Client: How does a small helical binder grip a surface where prolines, valines and tyrosines sit among threonines and acidic side chains? It has to cover the greasy patches without stranding polar groups away from water. My target is a peptidase C26 from Chloroflexota.

The target sequence is: MMIHAQRPLIGITLMSSVVGTDNRELQAVRPTYLRALETAGAVPLIIYLTDDLDAIRSLYDRCAGILLPGGDDVDPAYYGEEPHPHLGTVDRQRDAVELALARWAATDGKPLLGICRGLQVINVALGGSLYQDIPSQVATTLDHRANTRTRAWTELTHPLTIVPDSRLATILTTEHIGCNTMHHQAVKTLAPGLRPVAYAPDGIIEAFETTDDHYLLAVQCHPEHLWDTSEPRWRALFTDFVAACRQWQLA

The starting minibinder is: GMTARERRQLREKNDQDLEGLEHLKAVLRHILRKGLRIGPANPKARSDIERARRQLGEADRYMRIARQANADTLAEDRRAARHHHH

In silico complex, binder last:
């Protein structure tokens, strides 16, 4: 008799949105994340935004892993800074939910994947800080919002240099890969217990992982737009994460 | 202009940029040395060598930008100090 591991439930947070001209509120997630998780063999479990963190904990406890997707800026109060003049939209309810999820995952050893904003949230949750606006705070000529400006979501705009022997290099089987870029915030001080594992050409941290055995990995780019056409090697990020979630639920 | 406090804060941020660039260069040098050990007859090693050399040059350019910005703020500190009065 063979026993198959059940497809892991992977929690993914929604974002608040105001849709159209009639001011009706939505909570939504881009389907690109859902397709990436499903194709990798997981079942996405939607984590809606609420002030009731006990409800969030109940959803979290049912997941074998957490994916924190892209979105708005993180409130700088969470890392002890005053707002920069170029700080964009902040969603304090979403911040509270995602910071809690990241801290719980770190405490419990639950697999955690962060994408774009999700990378930034994980860093802040664990005690790091962000540049609030790259163009005014970092000496660079690289436009980290290039794909946002062009709306070319799948274009490979700049390379990443990946640290050899990192989990990320092992997953992607390379120390070099192209990426899109859709962010104006970045890691400033990396949290204790994290190490940088990928860099943009200007030295901005583009990925990190834990220094211990906890499966925690974060990327600054948007591989959910890349894995199925322009750079298929990004698929391995999702398949490796889902495999880690499957292993976690069996432990 | 910027105040003396603002110039110090800018230098602190630029110093973090320089630290990040030094870490990036260390990774690129490691990749370059590995490629050179394998040899450029190997197509992957040749590609890694070429990319690492190009990216080291780009990182050096970003480092020069940050260092020049810091030098400019220190020059302004000296100008402000020379205008100090009783």
């Amino acid at each position: 008799m063979m026993i198959h591991a059940q497809r892991p439930l992977i929690g993914i947070t929604l974002m608040s949105s105001v849709v159209g001209t009639d001011n009706r509120e939505l909570q939504a997630v881009r389907p690109t994340y859902l397709r990436a998780l499903e194709t990798a063999g997981a079942v996405p479990l939607i984590i809606y935004l609420t002030d009731d963190l006990d409800a969030i904990r109940s959803l979290y406890d049912r997941c074998a892993g957490i994916l924190l997707p892209g979105g708005d800026d993180v409130d700088p109060a969470y890392y002890g800074e005053e707002p920069h003049p170029h700080l964009g939209t902040v969603d304090r309810q979403r911040d509270a939910v995602e910071l809690a999820l990241a801290r719980w995952a770190a405490t419990d050893g639950k697999p955690l994947l962060g994408i774009c904003r999700g990378l930034q949230v994980i860093n802040v949750a664990l005690g790091g800080s962000l540049y609030q606006d790259i163009p005014s705070q970092v000496a660079t000529t690289l436009d980290h919002r290039a794909n946002t400006r062009t709306r070319a979501w799948t274009e490979l705009t700049h390379p990443l240099t990946i640290v050899p022997d990192s989990r990320l290099a092992t997953i992607l089987t390379t120390e070099h890969i192209g990426c899109n870029t859709m962010h104006h915030q970045a890691v400033k001080t990396l949290a204790p217990g994290l190490r940088p594992v990928a860099y943009a050409p200007d030295g901005i941290i583009e990925a990190f992982e834990t220094t211990d055995d906890h499966y925690l990995l974060a990327v600054q780019c948007h591989p959910e737009h890349l894995w199925d056409t322009s750079e298929p090697r990004w698929r391995a990020l999702f398949t490796d994460f889902v495999a880690a979630c499957r292993q976690w639920q069996l432990a | 202009g910027m105040t003396a406090r603002e110039r110090r804060q800018l230098r602190e941020k630029n110093d973090q940029d320089l630290e990040g660039l030094e870490h990036l260069k260390a990774v690129l040098r490691h990749i370059l040395r590995k490629g050179l050990r394998i040899g450029p007859a190997n197509p992957k090693a040749r590609s890694d060598i070429e990319r690492a050399r190009r990216q080291l040059g780009e990182a050096d350019r970003y480092m020069r930008i940050a260092r020049q910005a810091n030098a400019d703020t220190l020059a302004e500190d000296r100008r402000a100090a020379r205008h100090h009065h009783h």

Consultant: It lays two helices across the target's strands and loops. The first presents L21, L24, V27, L28 and I31, while the second contributes R51, Q55, Y62 and I65. All structures and outcomes here are computed predictions, untested by experiment. Each mutant is compared with the working design, meaning the best so far.

Client: Would I31V be preferred over the starting design?

Consultant: No, it is predicted to bind far worse. Binder I31 rests against target P164 and E175, and with valine no reliable binding arrangement emerges. Valine is one carbon shorter, which suggests that reach matters here.

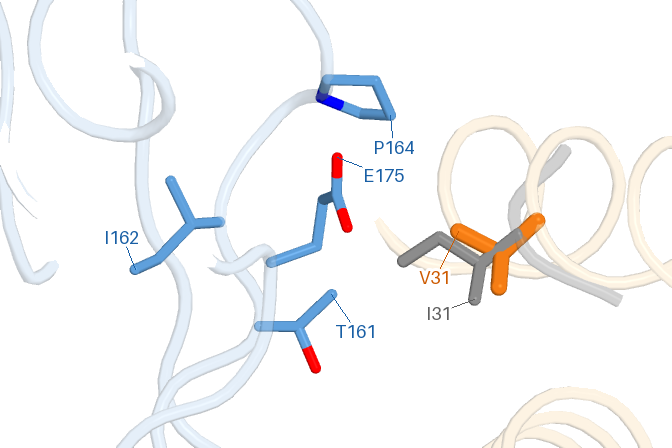
I31V near target P164 and E175, with the old side chain gray, the new one orange and target residues blue. Dashes in these pictures mark polar contacts in a single prediction; only those that persist from model to model count as bonds in the text.

Client: Does L24V still hold onto the target as well as before?

Consultant: No, its modelled hold is much weaker. Binder L24 nestles among target T161, Y199 and P201, whereas the mutant cannot be placed with confidence. The shorter valine probably fails to fill that space.

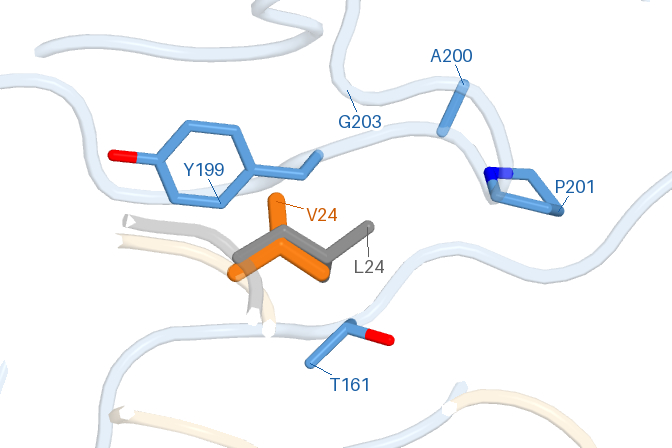
L24V with target T161, Y199 and P201.

Client: Where does I31K land relative to the working design?

Consultant: Far below it in the predictions. Lysine might seem a good partner for target E175, but the model finds no convincing complex. Its charge apparently cannot replace isoleucine's packing against target P164 and E175.

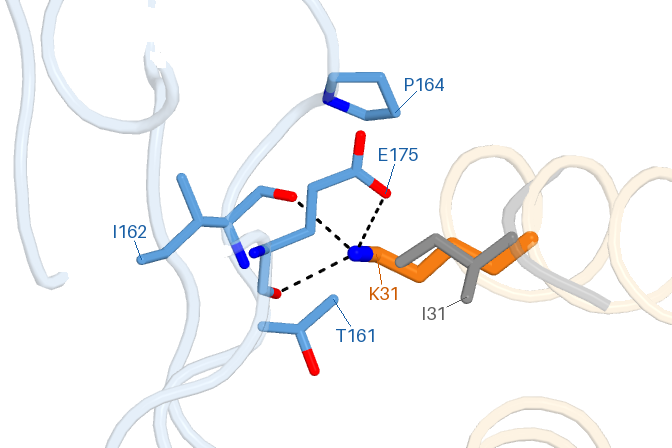
I31K beside target P164 and E175.

Client: Would E58R, on the second helix, be preferred?

Consultant: No, the starting design is expected to bind far better. Binder E58 only grazes target P201, yet arginine leaves the binder without a dependable placement. That slight contact doesn't explain so large a loss.

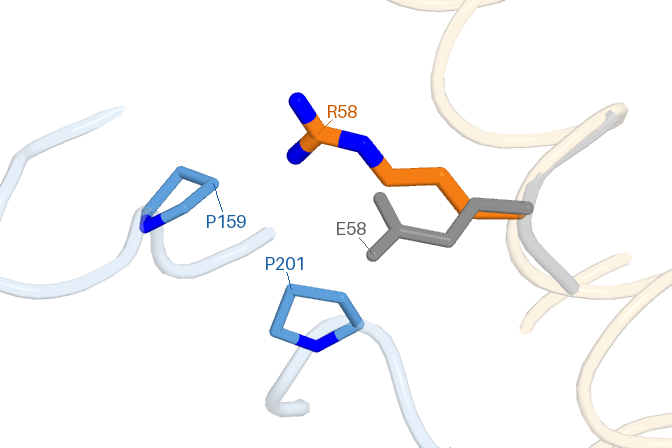
E58R near target P159 and P201.

Client: Does R51H hold on as well as before?

Consultant: Yes, and far better by prediction. Arginine on this second-helix position leans on target H176. Histidine keeps that contact, adds packing against target P159 and hydrogen bonds to target T161. Binder S47 and D48 also gain hydrogen bonds to target H176, and binder Q55 meets target P201. A compact ring may let the helix seat more closely. R51H becomes the working design.

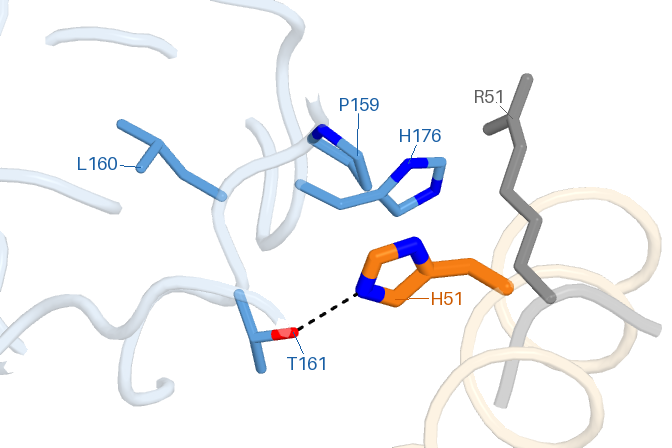
R51H among target P159, T161 and H176.

Client: Where does L24I land against that design?

Consultant: Far below it in computed binding. Leucine here contacts target T161 and Y199; isoleucine keeps Y199 but trades T161 for target G203. The two side chains are equal in size, so shape is the likely issue. Like valine, isoleucine branches right next to the backbone.

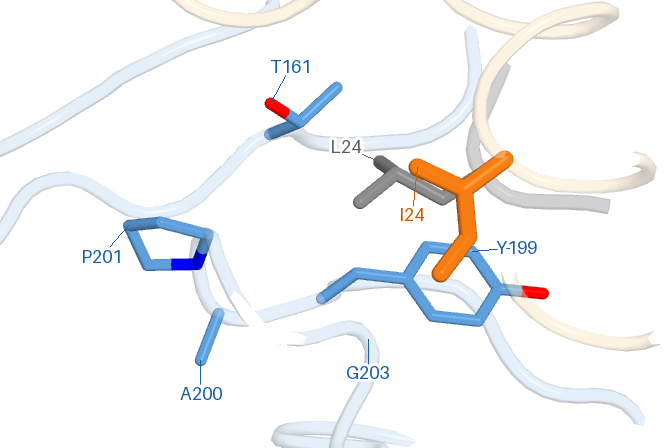
L24I with target T161, Y199 and G203.

Client: Would K34R be preferred for engaging the target?

Consultant: No, neither is predicted to bind better. Binder K34, on the first helix, just brushes target E175, while arginine forms a salt bridge with it. Competition from water may leave that pairing worth little. Lysine stays.

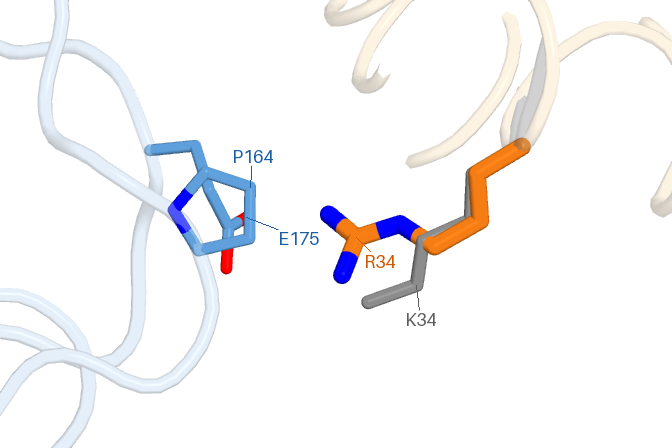
K34R near target P164 and E175.

Client: Does Q55W keep the same grip?

Consultant: No, its predicted grip is weaker. Binder Q55 lies against target P201, and tryptophan covers target P159 too. Binder L24, V27 and Y62 even pick up packing contacts. These gains don't account for the decline, though the bulky ring may be awkward to accommodate.

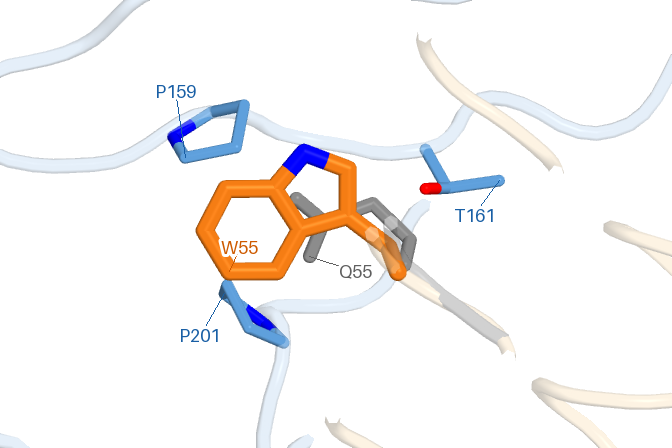
Q55W with target P159, T161 and P201.

Client: Where does H51E land?

Consultant: Below the working design, according to the model. Glutamate still touches target H176 but gives up histidine's contacts with target P159 and T161. Hydrogen bonds also vanish from binder D48 to target H176, and from binder R61 and Y62 to target T141. As with arginine, a flexible charged chain seems a poor substitute for the ring.

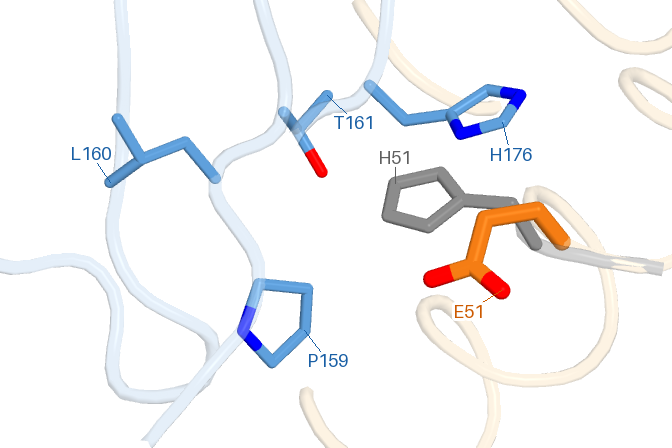
H51E among target P159, T161 and H176.

Client: Would Y62W be preferred?

Consultant: No, the working design is expected to bind better. Binder Y62 sits against target T140, P201 and D202 and hydrogen bonds to target T141. Tryptophan touches T141 without that bond and loses P201, while binder R61 also loses its bond to T141. Tyrosine's smaller ring and hydroxyl appear better matched to these partly polar loops.

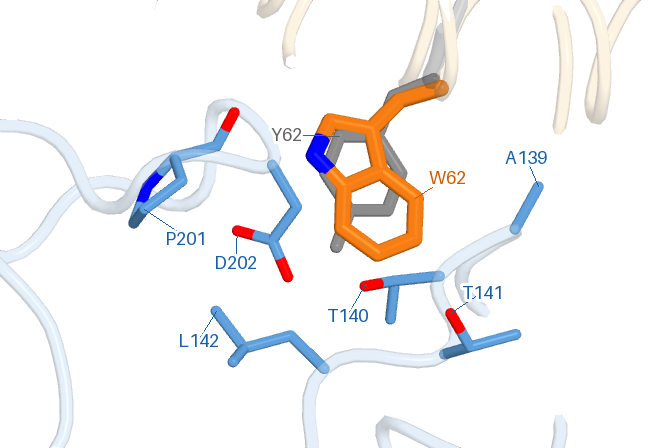
Y62W with target T140, T141, P201 and D202.

Client: Does A59V hold on as well?

Consultant: Yes, about as well in the model. Alanine and valine both make only glancing contact with target P201 from the second helix, so the extra carbons seem to find little to cover. Alanine stays.

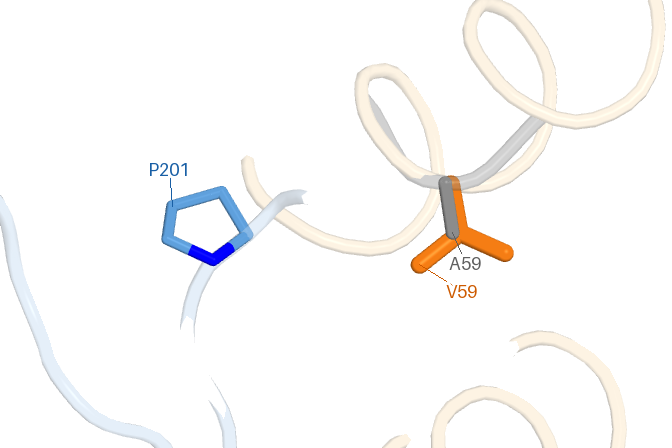
A59V beside target P201.

Client: Where does K34H fall?

Consultant: On par in predicted binding. Lysine's faint contact with target E175 gives way to no lasting contact at all. Together with K34R, this suggests that the position contributes little, and the working design is unchanged.

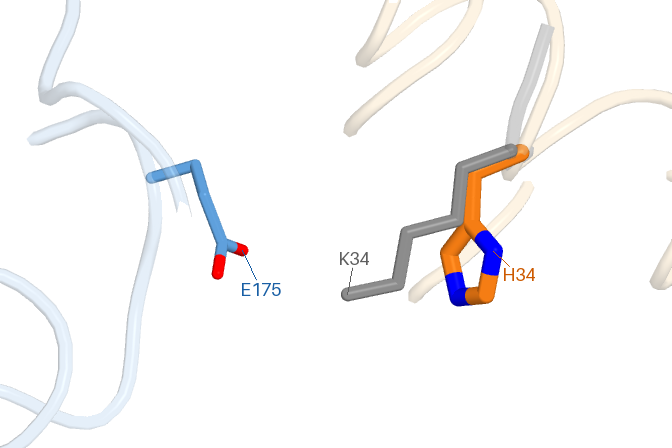
K34H near target E175.

Client: Would L24N be favored over the working design?

Consultant: No, it is computed to bind far worse. Leucine packs against target T161 and Y199, but asparagine yields no trustworthy bound structure. Although it branches like leucine, its polar amide is probably costly to bury there.

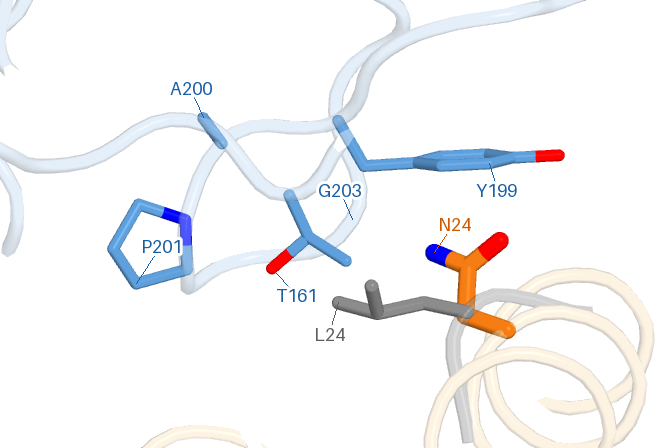
L24N overlaid on the working design's pose, with target T161, Y199 and P201.

Client: Does D17N, on the first helix, hold on as well as before?

Consultant: Yes, and its predicted hold is better. Aspartate hydrogen bonds to target Y131 and the backbone of target A139, and rests on target V138. Asparagine retains only the V138 contact, and binder Y62 loses its bond to target T141. The contacts don't explain the gain, but removing a negative charge near target D202 may help. The working design is now D17N+R51H.

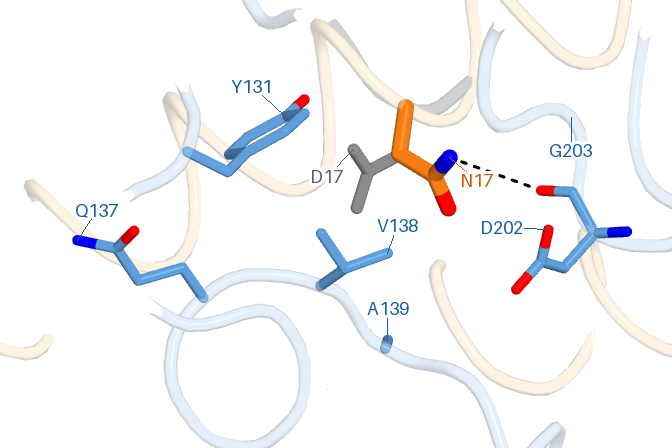
D17N among target Y131, V138, A139 and D202.

Client: Where does K44N land relative to that?

Consultant: About level in the predictions. Binder K44, on the second helix, forms a salt bridge with target E175, while asparagine has no steady partner. Binder K34 takes up a bridge to E175 instead, which may compensate. K44 stays.

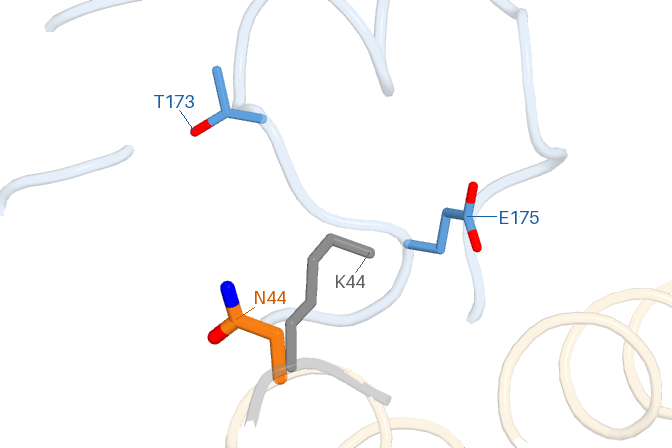
K44N near target T173 and E175.

Client: Would A59R be preferred?

Consultant: No, it is modelled to bind worse. Arginine, like alanine, scarcely reaches target P201. Binder Q16 gains a hydrogen bond to the backbone of target K188, and binder Y62 gains packing against target T141, so the contacts leave the loss unexplained. Since valine is tolerated, arginine's length or charge may be responsible.

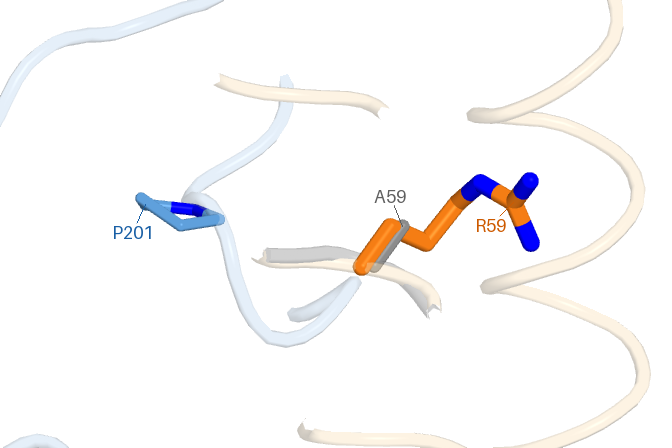
A59R beside target P201.

Client: Does K13G still hold the target as well?

Consultant: Yes, and it is predicted to hold better. Lysine, on the first helix, lies against target Y131 and Q137; glycine instead hydrogen bonds to Y131 through its backbone. Binder L10 now reaches target Q137 and V138, and binder Q16 meets Y131, though binder L24 loses touch with target P201. Glycine usually destabilizes helices, but here it may permit a closer approach. K13G joins the working design.

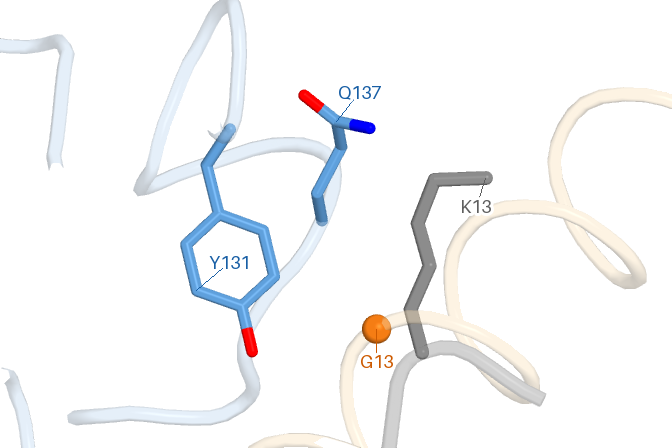
K13G with target Y131 and Q137.

Client: Where does H51F land?

Consultant: On par, as modelled. Phenylalanine keeps the contacts with target P159 and H176 and replaces the hydrogen bond to target T161 with packing. Binder L24 regains target P201, while binder Q55 loses it and binder S47 loses its bond to H176. The flat ring may therefore matter more than histidine's hydrogen bond. Histidine stays.

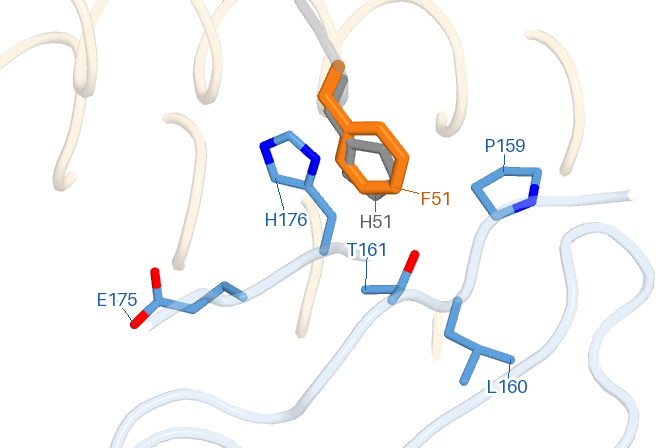
H51F among target P159, T161 and H176.

Client: Which design ranks highest overall?

Consultant: K13G+D17N+R51H, which is predicted to bind far better than the start and has a confidently modelled interface.

Its sequence is: GMTARERRQLREGNDQNLEGLEHLKAVLRHILRKGLRIGPANPKARSDIEHARRQLGEADRYMRIARQANADTLAEDRRAARHHHH

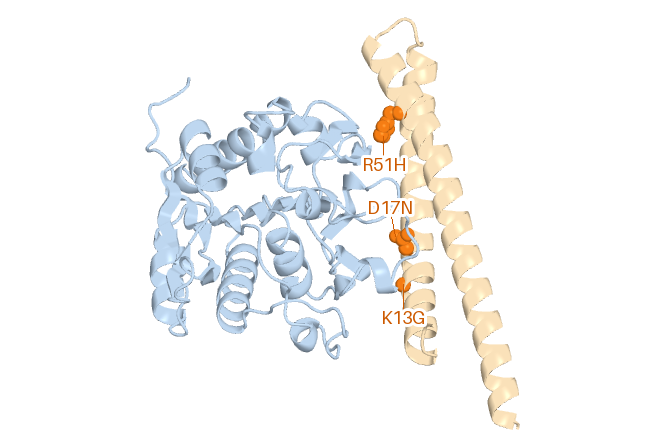
The final complex, with the target pale blue, the binder pale orange and the mutated positions of K13G+D17N+R51H as orange spheres.

Client: So what does this target want from a binder?

Consultant: On the first helix, the predictions favor precisely shaped hydrophobic side chains: leucine at 24 against target T161 and Y199, and isoleucine at 31 against target P164 and E175. Binder L21, V27 and L28 complete that face, though no mutant probes them. Near target Y131 and V138, they favor glycine over lysine at 13 and neutral asparagine over aspartate at 17.

On the second helix, they favor a flat ring at 51, either histidine or phenylalanine, against target P159, T161 and H176. Tyrosine at 62 spans the target loops carrying T141 and P201, with glutamine at 55 and glutamate at 58 retained.

Client: And what should a binder avoid?

Consultant: The predictions disfavor valine, isoleucine or asparagine at 24, valine or lysine at 31, arginine or glutamate at 51, tryptophan at 55 or 62, and arginine at 58 or 59. Binder positions 34 and 44 look more forgiving, and an extra salt bridge to target E175 brings no clear predicted benefit. Overall, the predictions favor side chains that fit closely over those that simply add bulk or charge.